Scientist: The target is a flavodoxin family protein from Staphylococcus, with this sequence: MKKGILINASKDDNGTTSSLGQALFSQLNYTEISLKNYHIAQIGQQDNTDELEEVMKQLVDADIIAFGTPIYWSDMTGYLKTFIDRLNELMGLNLESDENPLYEKVSYLIVQGTAPEDAIPGIENVIKHISRRFFMSYCGTITNHQTASNENNKLRDKFYS

The starting design is a 63-residue minibinder: VENEGDSIPERLRKLRLLRQRLREYARRNRIAPNSPEYDEAADRMFDLFDRGVPAEEILAAFR

The two are predicted to dock like this:
């Protein structure tokens, strides 16, 4: 059985980011990780209370990762950017193998917000780039419930089945 | 547009083919796997794929 994970990088556990994730994974097996609930330090500020490993362990069993963020100042949240920056710690692994916890997973971007509309391409570029480097398959950006429903149909057809 | 009809498994299959071709291309051109030149070639290849260029055209461009 396939499994999905929503990485919710908003401050609101019950906001639009979560709602779009629920639509994407409607009636499918998934869990939600709210990054605000994990202590993930910026690069160079880690200590023995850091919880990046706890999040990464949950990703190992996922087949689909949706990265969800509102637009703050034309970009993703600091929660998401910090998480992404910390992936730099994985660059010593054989990324084209199961050593890489992200290997061959499907990725989506969920972007909450309507403005500025030119922010979306910049956020997309980041998600596309990490997807390529970690051997994930970037399958799209979701900005509304219609797009989420369309992608849910694709997941139900031939991927989860 | 070109990949609009692809199922997710088919998209994954195409990505595996492109990654294999990238390795072959880099080997033929003596591009080291961890080099900036390798990263640049990978970015070109996968940008075309993300824009919907058919996989067979990309494979031909990276012969």
């Amino acid at each position: 059985m396939k499994k999905g994970i929503l990485i919710n990088a908003s401050k609101d556990d019950n906001g639009t980011t979560s709602s779009l994730g629920q639509a994407l994974f409607s009636q499918l097996n998934y869990t939600e990780i709210s990054l605000k609930n994990y202590h993930i330090a910026q690069i160079g500020q880690q200590d023995n209370t850091d919880e990046l490993e706890e999040v990464m362990k949950q990703l190992v069993d996922a087949d689909i990762i949706a990265f969800g963020t509102p637009i703050y100042w034309s970009d993703m949240t600091g929660y998401l950017k910090t998480f992404i920056d910390r992936l730099n710690e994985l660059m010593g692994l054989n990324l084209e193998s199961d050593e890489n916890p992200l290997y061959e997973k499907v990725s989506y971007l969920i972007v909450q917000g309507t403005a500025p509309e030119d922010a979306i391409p910049g956020i997309e570029n980041v998600i596309k780039h990490i997807s390529r480097r970690f051997f994930m398959s970037y399958c799209g950006t979701i900005t509304n419930h219609q797009t989420a429903s369309n992608e849910n149909n694709k997941l139900r057809d031939k991927f989860y089945s | 547009v070109e990949n609009e009809g692809d199922s997710i498994p088919e998209r994954l299959r195409k990505l595996r083919l492109l990654r294999q071709r990238l390795r072959e291309y880099a080997r033929r051109n003596r591009i080291a796997p961890n080099s900036p030149e390798y990263d640049e070639a990978a970015d070109r290849m996968f940008d075309l794929f993300d824009r919907g260029v058919p996989a067979e055209e990309i494979l031909a461009a990276f012969r």

How does it sit?

Colleague: Every structure and binding effect here is computed, not measured, and may be mistaken. On the binder's first helix, Ile8, Pro9 and Leu12 lie against a patch including the target's Val106, Cys139, Lys158 and Phe159, while Arg11, Leu15 and Arg19 follow the target loop from Phe135 to Cys139. On its second helix, Asp43 and Phe46 meet the target's Arg132.

Scientist: What does Glu4 to Ala do, in a binder loop that only grazes the target's Lys154?

Colleague: The candidate ranks about the same. Alanine grazes Lys154 too, so the acid probably contributes little. The starting design remains the current lead.

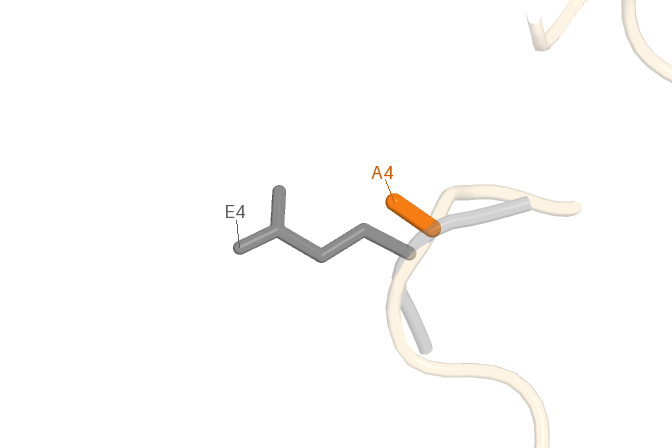
Glu4 to Ala, with the old side chain gray and the new one orange; target residues, blue in the close-ups, are too distant to appear here. Here and below, any dashes link polar atoms that lie close in one sampled model; the description keeps to bonds found in a majority of the models.

Scientist: Leu12 rests against the target's Val106 and Ser137. What about Leu12 to Ser?

Colleague: Computed binding goes down, and no reliable pose emerges. A small polar side chain probably leaves that partly hydrophobic surface uncovered.

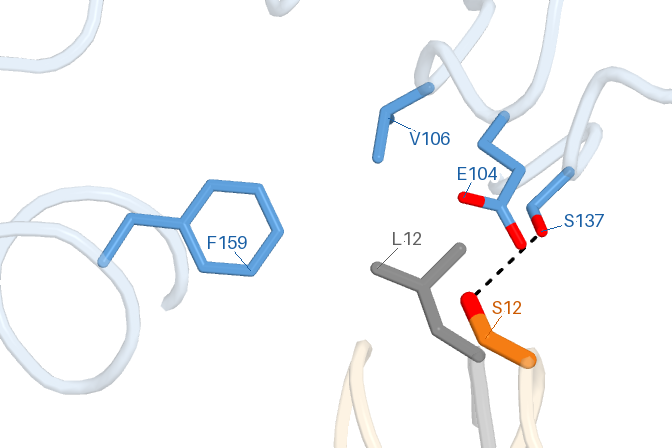
Leu12 to Ser, with the target's Val106, Ser137 and Phe159.

Scientist: Arg19 touches the target's Phe135 and hydrogen-bonds to the backbone of Met136. How does Arg19 to Ser fare?

Colleague: It ranks worse, with its placement uncertain. Serine presumably lacks the reach for either contact.

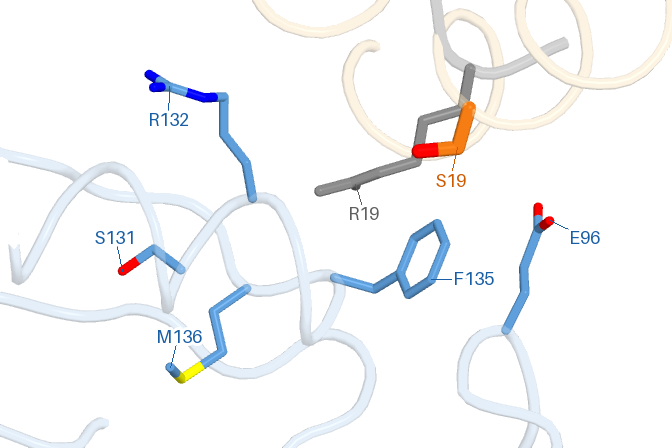
Arg19 to Ser, with the target's Phe135 and Met136.

Scientist: Ala42, on the second helix, has no consistent target contact. What happens with Ala42 to Gln?

Colleague: Computed binding goes up sharply, making this the current lead. Glutamine lies against the target's Arg132 and hydrogen-bonds to its backbone and to Arg133. Elsewhere, the binder's Leu12 gains contact with Phe159, Arg23 with Glu96, and Asp39 with Arg133. The longer side chain likely bridges a gap, with an amide that can both donate and accept hydrogen bonds.

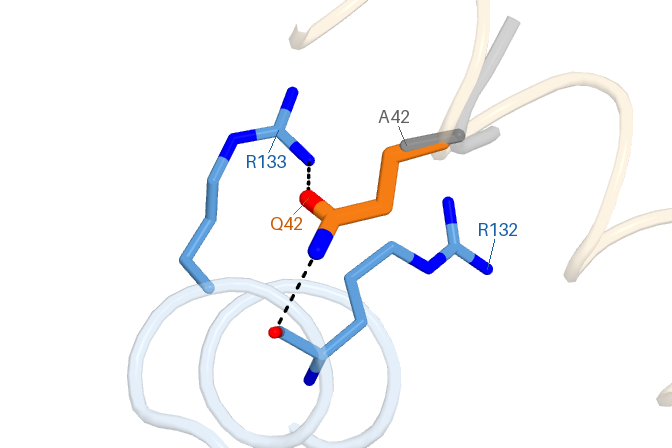
Ala42 to Gln, with the target's Arg132 and Arg133.

Scientist: Take Leu15 to Phe together with Phe46 to Met. The old residues touch the target's Ser137 and Arg132, respectively.

Colleague: The pair is predicted to bind more weakly. Phe15 spreads across the target's Phe135, Met136 and Ser137, and Met46 still meets Arg132. The binder's Arg19 gains a salt bridge to Glu96 but loses its bond to Met136, and Asp50 leaves Lys128. The larger ring may displace Arg19, though neither edit can be blamed individually.

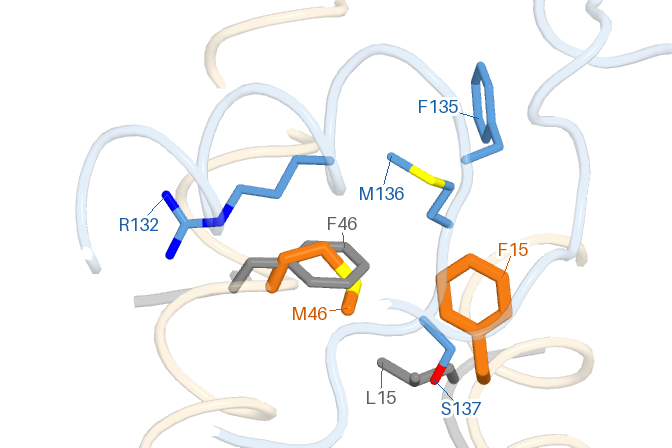
Leu15 to Phe and Phe46 to Met, with the target's Arg132, Phe135, Met136 and Ser137.

Scientist: In the current lead, Asp43 forms salt bridges with the target's Arg132 and Arg133. And Asp43 to Ala?

Colleague: That is predicted to be severely damaging, and it yields no dependable pose. Removing a carboxylate well placed between the arginines probably takes away an anchor.

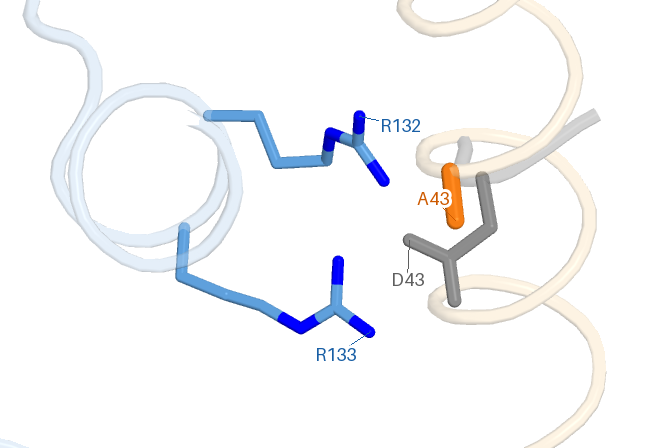
Asp43 to Ala, laid onto the earlier design's pose, with the target's Arg132 and Arg133.

Scientist: What about Arg19 to Phe, replacing the side chain that meets the target's Phe135 and Met136?

Colleague: It ranks far worse and cannot be placed with confidence. A phenyl ring can pack, but cannot donate a hydrogen bond to the target's backbone, and its bulk may fit poorly.

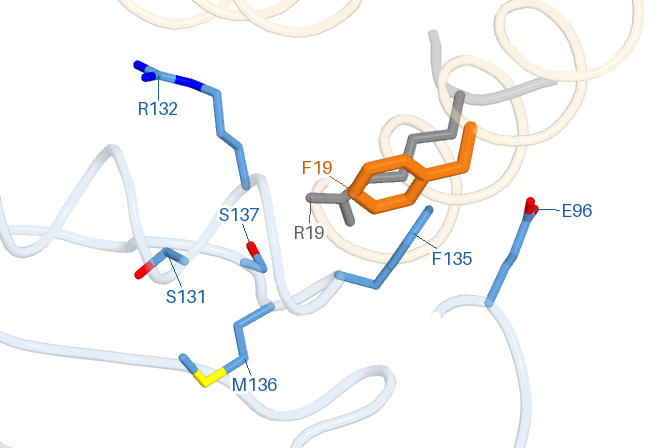
Arg19 to Phe, with the target's Phe135, Met136 and Ser137.

Scientist: And Arg19 to Gln, starting from those same contacts?

Colleague: This candidate is predicted to bind worse. Glutamine keeps the contact with the target's Phe135 but misses the Met136 bond. Together, these replacements suggest that the site favors arginine's long reach and charged, hydrogen-donating tip.

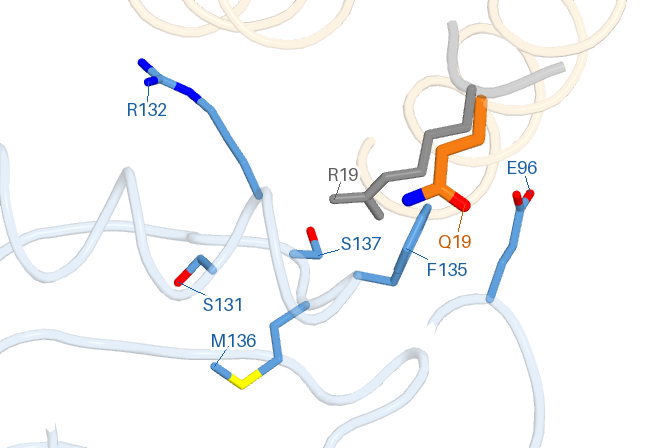
Arg19 to Gln, with the target's Phe135 and Met136.

Scientist: Leu15 sits against the target's Ser137. What does Leu15 to Ile do by itself?

Colleague: It is predicted to bind more tightly, and joins Gln42 in the current lead. Isoleucine keeps the same partner, while the binder's Arg19 gains a hydrogen bond to the backbone of the target's Phe135. The different branching may seat the helix better against that loop.

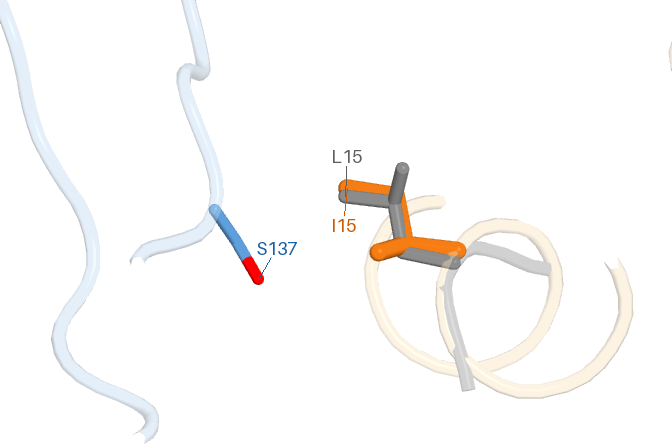
Leu15 to Ile, with the target's Ser137.

Scientist: Neither Asn29 on the first helix nor Arg51 on the second regularly touches the target. What about Asn29 to His with Arg51 to Glu?

Colleague: The candidate ranks better, and both edits enter the current lead. Neither new residue makes a lasting contact. However, the binder's Arg19 trades its backbone partner Phe135 for Arg132, Asp43 meets His129, and the Phe46 backbone hydrogen-bonds to Arg132. A more negative binder may suit this basic surface, but the contacts don't establish the cause or which edit matters.

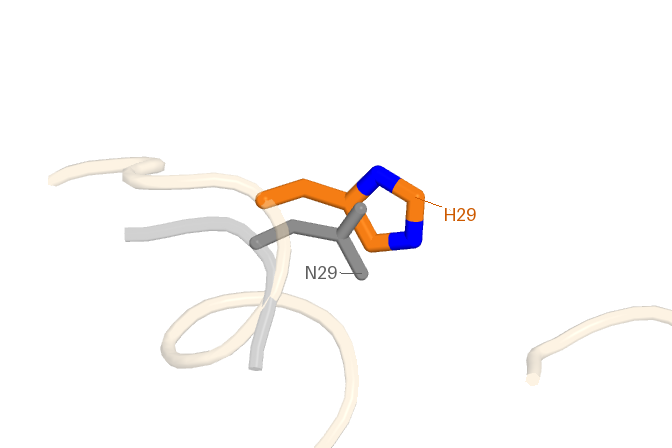
Asn29 to His, with no target residue near enough to draw.

Scientist: Consider Ile8 to Trp with Asp43 to Glu. Ile8 touches the target's Cys139, Lys154 and Phe159, while Asp43 engages His129, Arg132 and Arg133.

Colleague: Computed binding goes down steeply, with no trustworthy pose. Tryptophan may be too large, or the longer acid may overshoot the arginines. Either edit, or both, could be responsible.

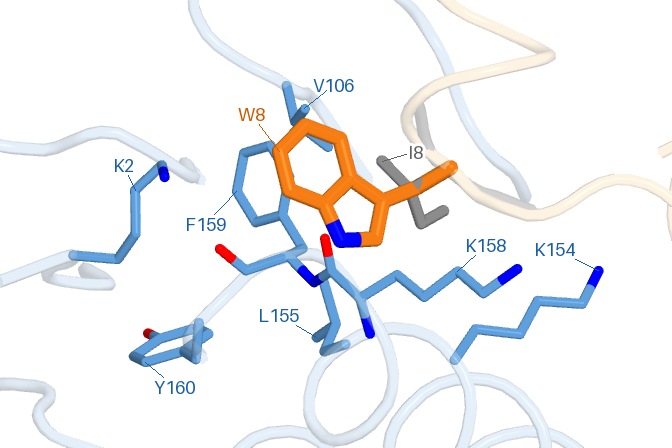
Ile8 to Trp, laid onto the earlier design's pose, with the target's Lys154, Leu155, Lys158 and Phe159.

Scientist: Asp6, in a binder loop, just brushes the target's Lys154. How does Asp6 to Gly compare?

Colleague: It is predicted to be tolerated, with essentially no change, so the current lead stands. Glycine brushes Lys154 as well, suggesting that this side chain is peripheral.

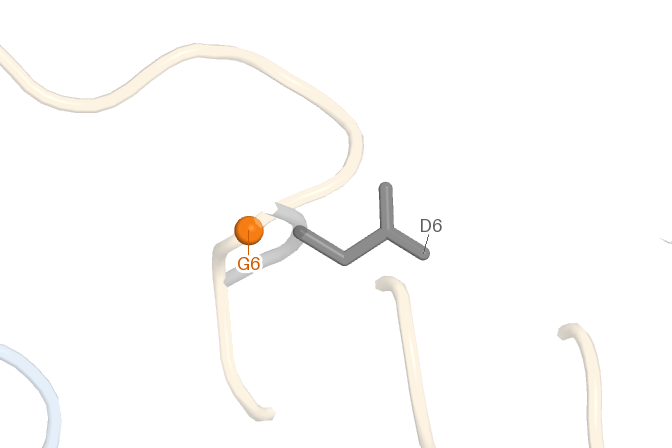
Asp6 to Gly, with no target residue near enough to draw.

Scientist: Asp39 lies against the target's Arg133 and forms a salt bridge with it. What comes of Asp39 to Phe?

Colleague: Weaker binding is predicted. The ring touches the target's Met91 and Arg133, but the salt bridge is gone, the binder's Arg19 loses its bond to Arg132, and Asp43 leaves His129. The added bulk may nudge the helices out of position.

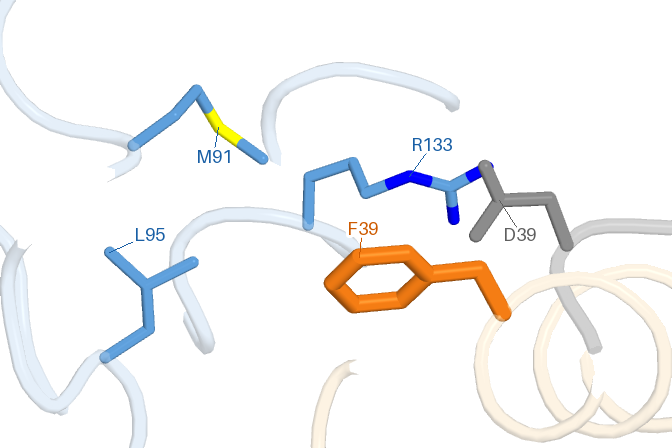
Asp39 to Phe, with the target's Met91, Leu95 and Arg133.

Scientist: How about Ile15 to Thr with Asp50 to Thr? Ile15 touches the target's Ser137, and Asp50 meets Lys128 and Tyr138 while pairing with Arg132.

Colleague: That candidate is predicted to bind much worse. Thr15 hydrogen-bonds to Ser137, but Thr50 scarcely reaches Lys128 and Tyr138 and has no salt bridge. The binder's Arg19 and Phe46 lose their bonds to Arg132, and Asp43 loses His129. Lost charge, weaker hydrophobic packing or both could explain it.

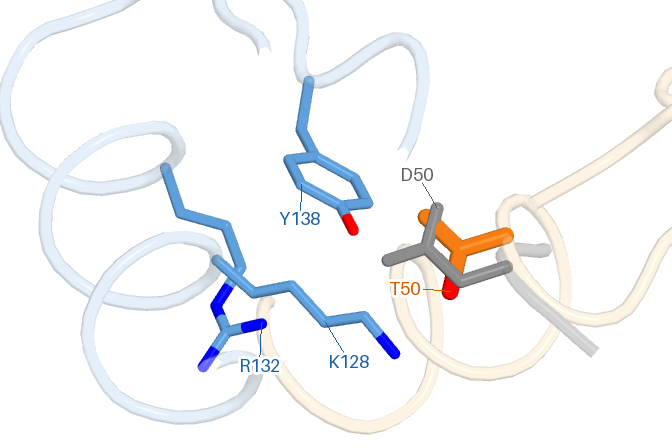
Asp50 to Thr, with the target's Lys128, Arg132 and Tyr138.

Scientist: What does Asp39 to Ala do at that salt bridge with the target's Arg133?

Colleague: Computed binding stays about level, and the current lead keeps Asp39. Alanine hardly touches Arg133, and the binder's Arg19 loses its bond to Arg132. Both interactions therefore seem dispensable, which points to bulk as the problem with phenylalanine.

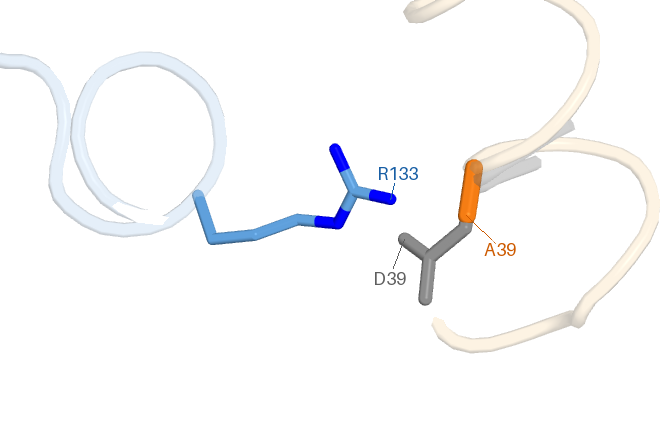
Asp39 to Ala, with the target's Arg133.

Scientist: Asp47 makes a salt bridge with the target's Arg132. What about Asp47 to Glu?

Colleague: It ranks worse. Glutamate only skims Arg132, the binder's Arg19 and Phe46 lose their bonds to that residue, and Asp43 leaves His129. Since the charge is unchanged, the extra methylene probably misplaces the carboxylate.

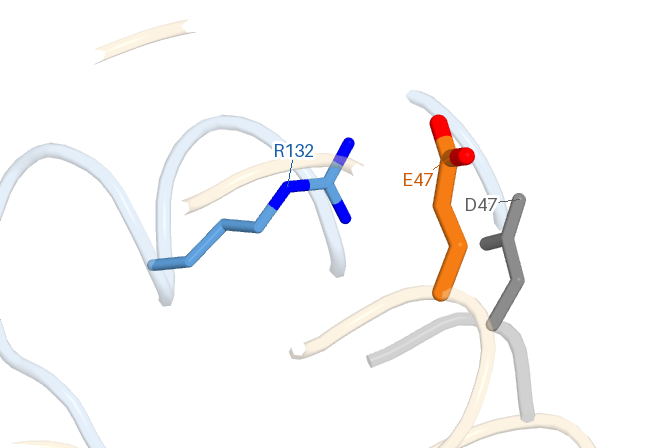
Asp47 to Glu, with the target's Arg132.

Scientist: Which design comes out best overall?

Colleague: The one carrying Leu15 to Ile, Asn29 to His, Ala42 to Gln and Arg51 to Glu. It ranks far better than the start, with a confidently predicted interface. Its sequence is: VENEGDSIPERLRKIRLLRQRLREYARRHRIAPNSPEYDEAQDRMFDLFDEGVPAEEILAAFR

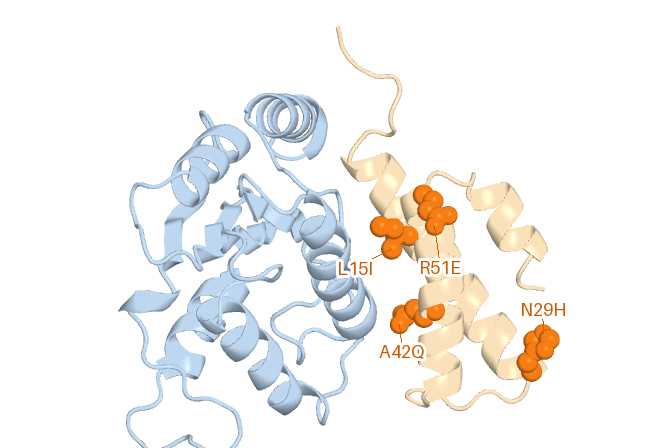
The final complex, with the target pale blue, the binder pale orange and the side chains that differ from the start as orange spheres.

Scientist: So what does this target want from a binder?

Colleague: The predictions favor surrounding the target's Arg132 and Arg133 with well-placed polar groups: glutamine at binder position 42 and short acids at 43 and 47. Phe46 and Asp50 also meet Arg132, though neither was changed alone. On the first helix, they favor leucine at 12 against the target's Val106, isoleucine at 15 against Ser137, and arginine at 19 reaching the Met136 backbone, with Ile8 retained against Cys139 and Phe159. Binder positions 4 and 6 look permissive, and 39 accepts alanine. The predictions argue against serine at 12, replacing Arg19, stripping the acid from 43, lengthening it at 47, or placing a bulky ring at 39.